Designing a minibinder against a pectinesterase inhibitor domain protein

The target is a pectinesterase inhibitor domain-containing protein from a flowering plant (Mesangiospermae), and the sequence here may be just one domain of it.

Target sequence: MVKVGISNATATNSYLSSQILSATNDTLMKKVMKECADKYASANDALKNSFQDLSAELYDYAYMHVMAAADYPNACHNAFKRYPGLVYPQELADRESGLKHICDVVLGIIDAIGF

The starting design is a 65-residue minibinder with three helices: MSRFSREIRRALMRLLLGPEDDEEIARYLEKAIKLLKDDPNSDFVKRLAKRLEKAKKEIEKIIRQ

Computed backbone of the complex, before any changes:
């Protein structure tokens, strides 16, 4: 499951990068999408850290890293909310929901085996 | 010490750190779900099994895409 989360965060970062390249004259959309790409890169890094923590049986650290990974998508969504004229894309909303769900499952499993 | 049998704990760890292949992770989910359903000790176990069922369905959607 952790590797599925890593792949989801990587794929979402790639989606955002492609949207940035295809954006025409909307410099504000590009700026916010770049901020989101950075947040999903941070989520990817947090999940990679949790994989190392779990491999070392450090369940408290793993739990904290997965919680952080689940929160980075919120930071992306909030970046869109700063600008009322920007529409939060449905594709991005679906990807946000998918990553949070993966993280919720991972947190439930860590709680079951580690505590 | 253990809330679960050794077999269930081993299956959950394999699911957690398991393969990067979506088809393999779906098989691991199915196995973990079966083990949890055969050990109905508490509402916690039932809720975990439901979360895993939902995850299995999402992974199967990704495989079909």

The site is mostly helical. It takes in the target's N-terminus (M1 to V4), a stretch from F51 to Y59, and a helix face from H101 to I113. Each outcome below reflects how a structure prediction model sees the interface, so structures and outcomes alike are computed rather than measured. Every mutant is built on and compared with the baseline, meaning the best design so far. Residues are the binder's unless marked as the target's.

1. L16->H, F44->Y, L52->V and I59->V. L16 makes backbone hydrogen bonds with target M1 and V2 and nestles among target V2, L54, V106, I109 and I110. F44 rests on target A112, L52 meets target I109, and I59 grazes target V4. Relative to the baseline, the set is predicted to strongly disfavor complex formation. No reliable pose emerges. Polar histidine may suit that greasy cluster poorly, though any of the four substitutions could contribute.

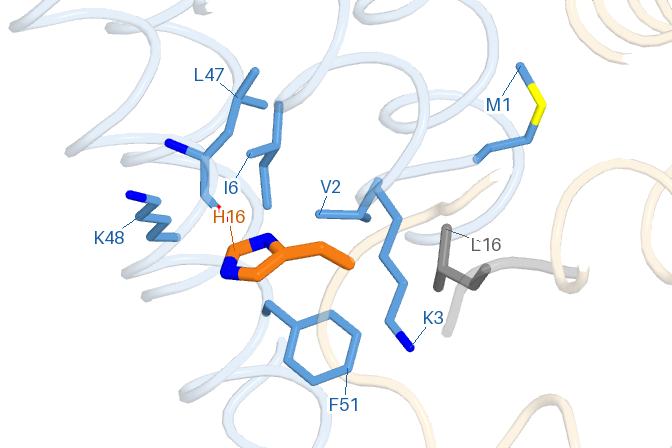
L16->H laid onto the baseline pose, with the old side chain gray, the new one orange, and target residues including M1, V2 and F51 blue. These views use one predicted model apiece and draw its polar contacts as dashes; only those that persist from model to model count as bonds in the text.

2. R3->L, M13->W, P19->W and F44->I. M13 lies against target Y59 and I113, and F44 against target A112. P19 brushes target K3, and R3 has no regular partner. With these substitutions present, the binder's hold is predicted to loosen. The mutant cannot be placed with confidence, so contacts offer no explanation, although two added tryptophans may be hard to accommodate.

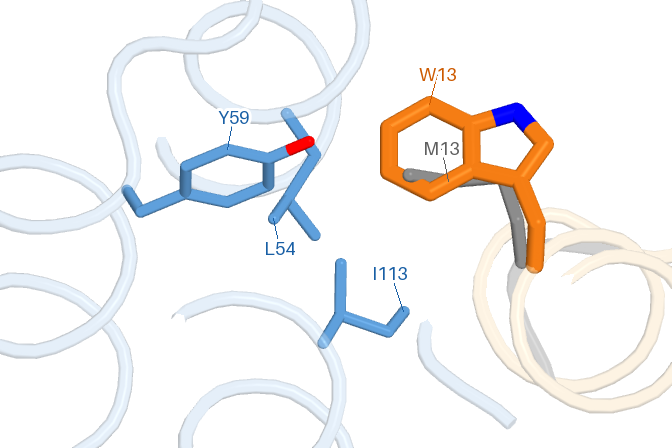
M13->W with target L54, Y59 and I113.

3. L16->Y, D22->M and A55->S. L16 sits in its hydrophobic cluster, D22 just reaches target V4, and A55 lies on target V105. The set is expected to weaken binding greatly, and the pose is again uncertain. Tyrosine may be too large for the leucine's space, while serine brings a hydroxyl to a nonpolar contact.

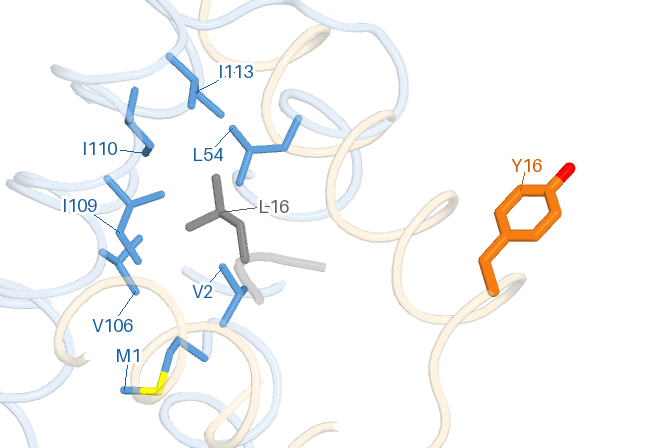
L16->Y laid onto the baseline pose, with target residues including L54, V106 and I109.

4. R51->M. In helix 3, R51 forms a salt bridge with target D104. Predicted affinity increases following this substitution, and the mutant becomes the baseline. M51 settles against target V105 and G108, while L16 loses its packing with target V2 and I25 eases off target M1. Covering this nonpolar patch is probably worth more than a salt bridge that competes with water.

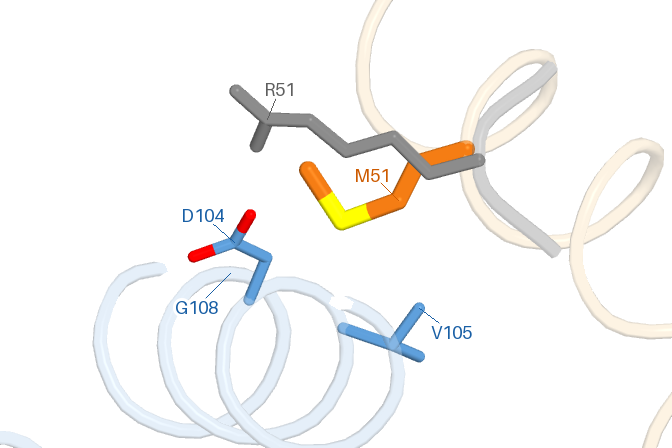
R51->M with target D104, V105 and G108.

5. I25->L. In helix 2, I25 now only skims target M1 and V4. Relative to the baseline, leucine seems to strongly favor complex formation in the prediction, and it is carried forward. L25 packs against both residues, and E20 gains a salt bridge with target K3. Some packing lapses (L15 with target M1, L16 with target I110, K54 with target H101). Moving the side-chain branch one carbon outward likely gives a better fit to the target's N-terminus.

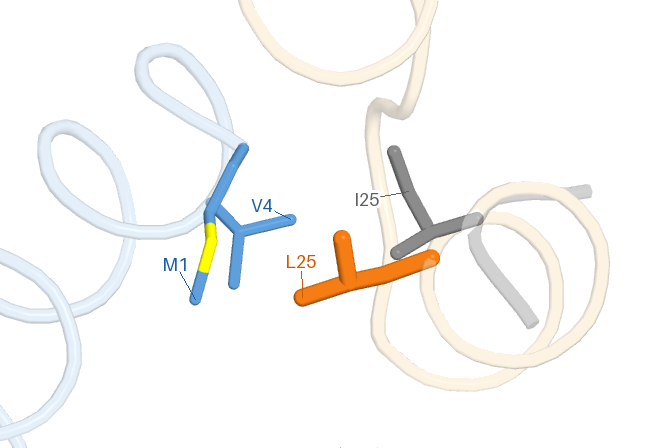
I25->L with target M1 and V4.

6. M13->R, G18->E and D21->N. M13 touches target I113, while G18 and D21 graze target K3 and V4 respectively. With all three present, the modelled hold tightens, giving a new baseline. R13 hydrogen bonds to target Y59 and the backbone of target L54 and S55, and leans on target E57. L16 regains target I110, while E18 and N21 stay peripheral. Arginine's reach to polar groups is a plausible reason, but its effect is not isolated.

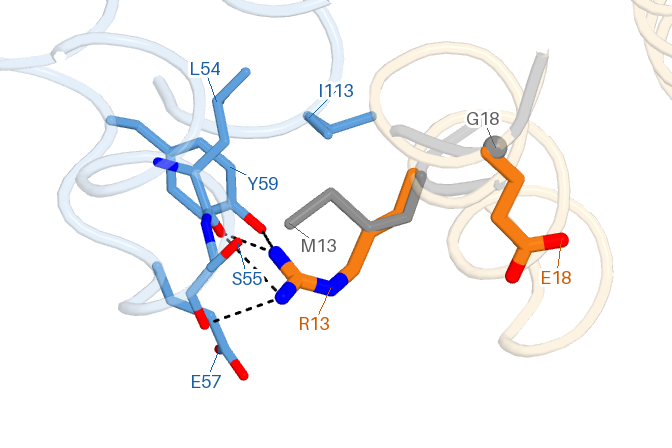
M13->R and G18->E with target L54, S55, E57, Y59 and I113.

7. F4->D, L12->I and L16->I. F4 covers target A112, L12 meets target I109 and I113, and L16 contacts target L54, V106, I109 and I110. The combination is expected to weaken binding sharply. D4 has no lasting contact, I12 loses target I109, and I16 loses target I110. R9 and R13 gain salt bridges with target E57, which apparently cannot make up for the thinner hydrophobic packing.

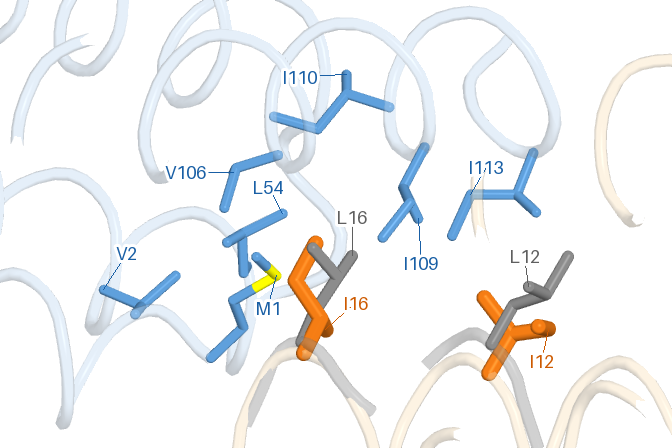
L16->I and L12->I with target residues including L54, I109, I110 and I113.

8. R13->M, E20->D and N21->D. R13 has its hydrogen bonds to target L54, S55 and Y59, E20 pairs with target K3, and N21 brushes target V4. Computed affinity is roughly maintained, and the baseline stays. M13 packs against target Y59, and D20 keeps the salt bridge. This suggests that the arginine's hydrogen bonds are replaceable, a caution against crediting them alone for mutant 6.

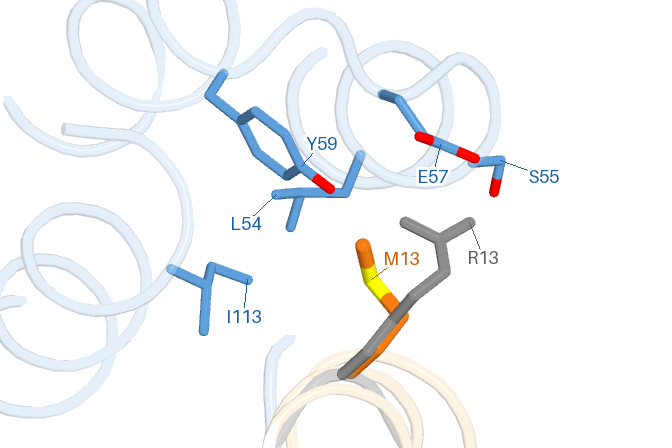
R13->M with target L54, S55, E57, Y59 and I113.

9. K54->R. K54, in helix 3, has no persistent target contact. The substitution seems to leave predicted complex formation essentially unaffected and is not kept. R54 finds no steady partner either, which probably explains the indifference, though E58 loses a hydrogen bond to target H101.

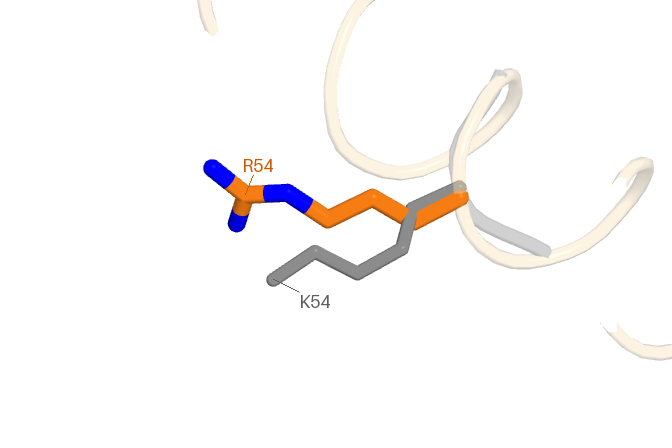
K54->R, with no target residue near enough to draw.

10. L15->V. L15 touches target I109 and makes a backbone hydrogen bond with target M1. With valine present, the binder's grip is predicted to hold, and the baseline is unchanged. V15 keeps the hydrogen bond but no longer reaches target I109, so that side-chain contact appears to matter little.

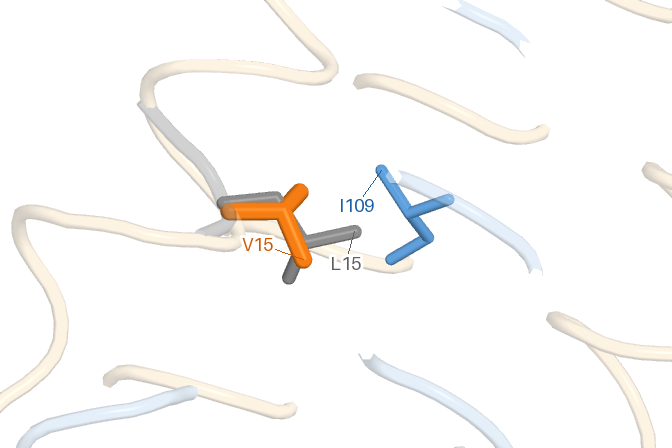
L15->V with target I109.

11. L16->S, L17->F and M51->L. L16 fills its cluster, L17 lies against target F51 and L54, and M51 covers target V105 and G108. These substitutions are expected to weaken binding severely. There is no dependable pose to inspect. Small, polar serine would probably leave the space at position 16 unfilled, but the other two may share the blame.

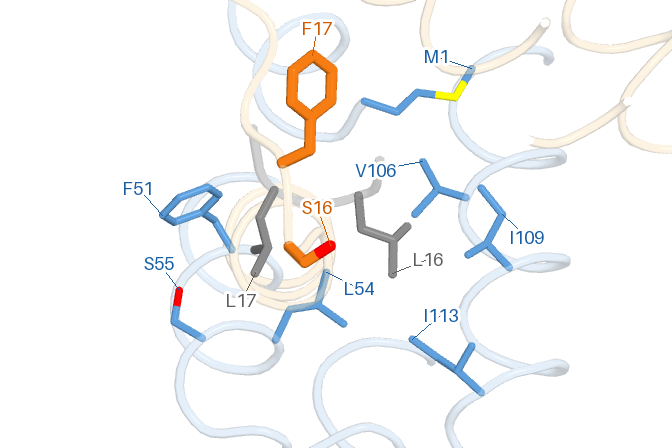
L16->S and L17->F laid onto the baseline pose, with target residues including F51, L54 and V106.

12. E18->D, L25->S and L52->K. E18 skims target K3, L25 packs with target M1 and V4, and L52 with target I109. Predicted affinity falls steeply against the baseline. D18 remains marginal, S25 hardly reaches its partners, K52 has no stable contact, and A55 leaves target V105. The likely cost is trading two hydrophobic contacts for side chains that prefer water.

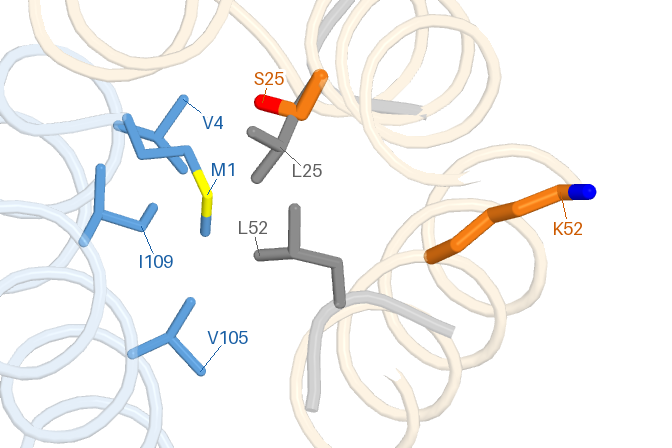
L25->S and L52->K with target M1, V4, V105 and I109.

13. F44->A, L48->M, K54->R and R64->A. All are in helix 3, where F44 and L48 rest on target A112 and the other two lack regular partners. The set is predicted to favor complex formation and becomes the baseline. M48 packs against target I109, R54 grazes target H101, and neither alanine engages the target. Flexible methionine reaching target I109 may explain the gain, though no mutant tests it alone. The ring at position 44 looks dispensable in this setting.

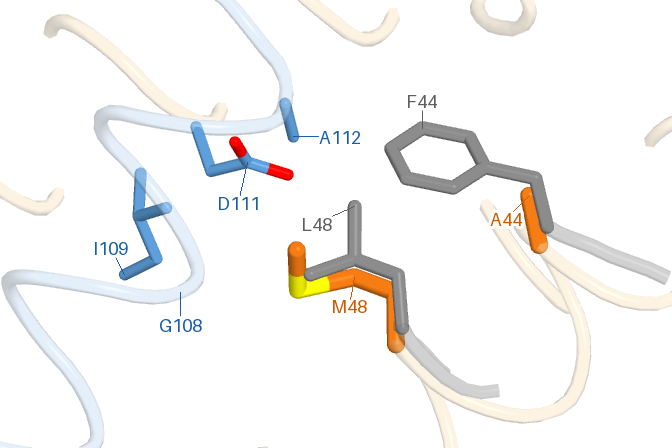
L48->M and F44->A with target G108, I109, D111 and A112.

14. M48->R, A55->S and E58->I. The old residues touch target I109, V105 and H101 respectively. With these substitutions in place, the predicted hold loosens greatly. The pose shifts, and R48 and S55 hydrogen bond to the backbone of target F115 and V105 respectively, while I58 meets target H101 and V105. Position 48 gives up target I109, and E20 loses its salt bridge to target K3. The new bonds seem to come at the expense of the overall fit.

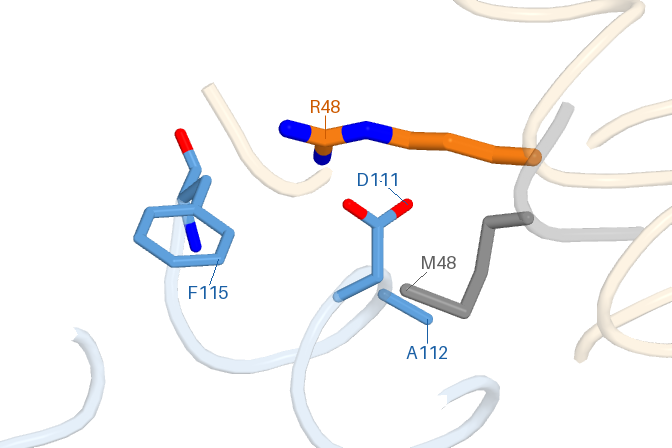
M48->R with target D111, A112 and F115, the old binder laid onto the new pose.

15. L17->W, P19->W and M51->W. L17 contacts target F51 and L54, P19 lightly touches the target's N-terminus, and M51 lies on target V105 and G108. The trio is expected to weaken binding substantially. W17 meets target S55 instead, W19 stays marginal, and W51 spreads over target H101, D104 and V105. L16 loses its backbone bond with target V2 and L12 leaves target I113, suggesting that the bulky rings keep helix 1 from seating well.

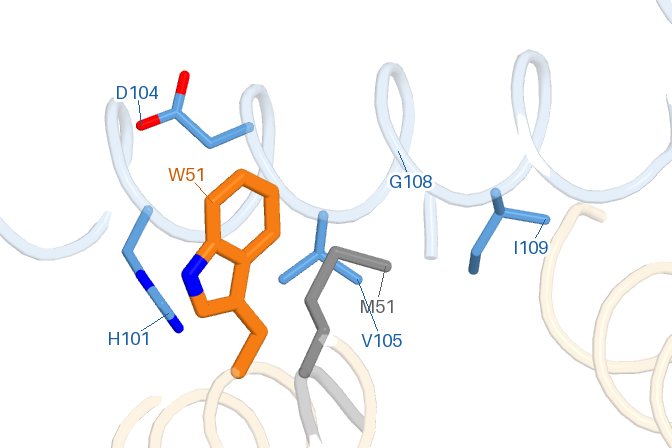
M51->W with target H101, D104, V105, G108 and I109.

16. L17->W, L25->V and E58->Q. L17 sits on target F51 and L54, L25 on target M1 and V4, and E58 on target H101. Modelled affinity drops far below the baseline's. W17 touches target L54 and S55 but misses target F51. V25 keeps its partners, and Q58 adds a hydrogen bond to target H101. Tryptophan is again a suspect, although the shorter valine may also fit less snugly.

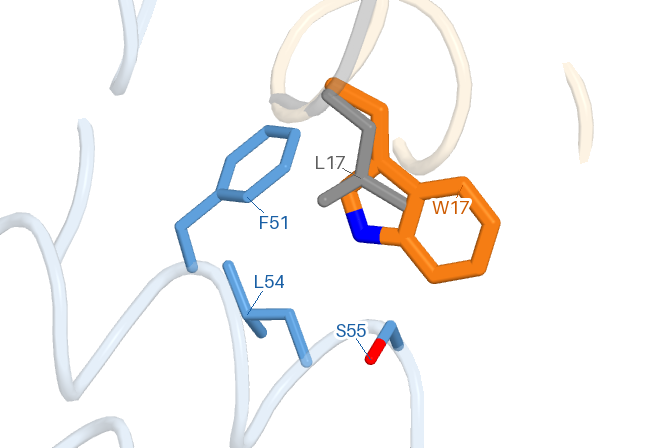
L17->W with target F51, L54 and S55.

17. K61->R. K61, near the end of helix 3, makes no sustained target contact. Predicted complex formation seems unaffected, and the baseline stands. R61 is just as uninvolved, as one might expect of a like-charged swap outside the interface.

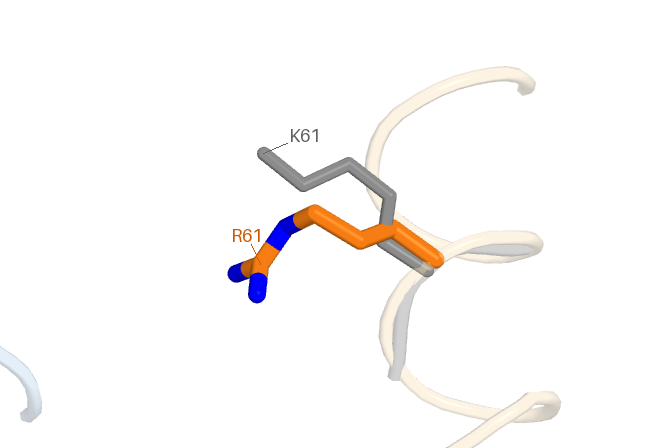
K61->R, with no target residue close enough to show.

18. F4->L, L17->G and R54->E. F4 covers target A112, L17 meets target F51 and L54, and R54 brushes target H101. With these present, the binder's hold is predicted to loosen drastically. L4 loses its contact, G17 scarcely reaches target F51, and E54 remains peripheral. Lost hydrophobic packing is the probable cause, and glycine may also destabilize helix 1.

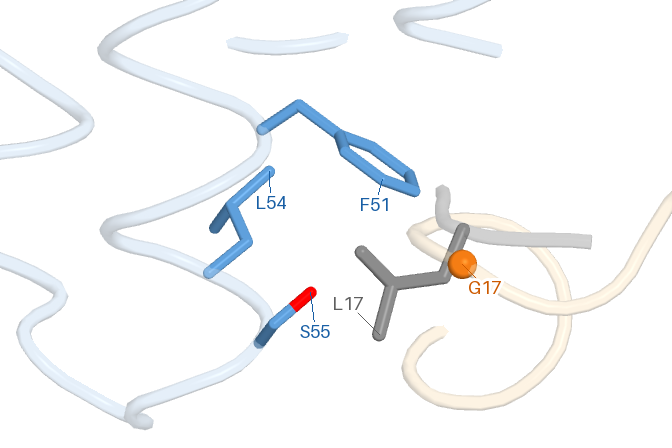
L17->G with target F51, L54 and S55.

The best design overall is mutant 13, which is predicted to bind far better than the start. It carries M13->R, G18->E, D21->N, I25->L, F44->A, L48->M, R51->M, K54->R and R64->A.

Final sequence: MSRFSREIRRALRRLLLEPENDEELARYLEKAIKLLKDDPNSDAVKRMAKMLERAKKEIEKIIAQ

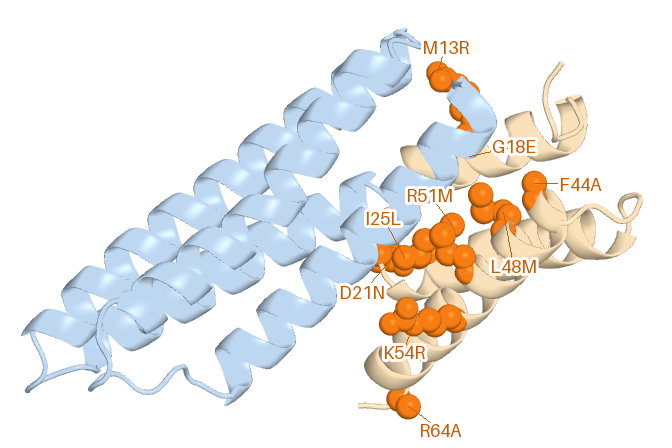
The final complex, with the target pale blue, the binder pale orange, and side chains that differ from the start as orange spheres.

For this target, the predictions favor medium-sized hydrophobic side chains of well-matched shape. The clearest evidence, from single substitutions, is for leucine at 25 against target M1 and V4, and methionine at 51 against target V105 and G108. In helix 1, they favor keeping L12 on target I109 and I113, L16 among target L54, V106 and I109, and L17 on target F51 and L54. Every mutant altering 16 or 17 fares far worse, though always with other substitutions alongside. F4 on target A112, M48 and L52 on target I109, and the small A55 on target V105 complete the nonpolar surface.

Around it, the favored design has backbone hydrogen bonds from positions 15 and 16 to the target's N-terminus, an acidic residue at 20 for target K3, and a long side chain at 13 reaching target Y59. Positions 15, 54 and 61 tolerate conservative swaps. The predictions argue against polar or charged residues at the hydrophobic contacts, against tryptophan or glycine at 17, and against giving up packing for extra hydrogen bonds or salt bridges.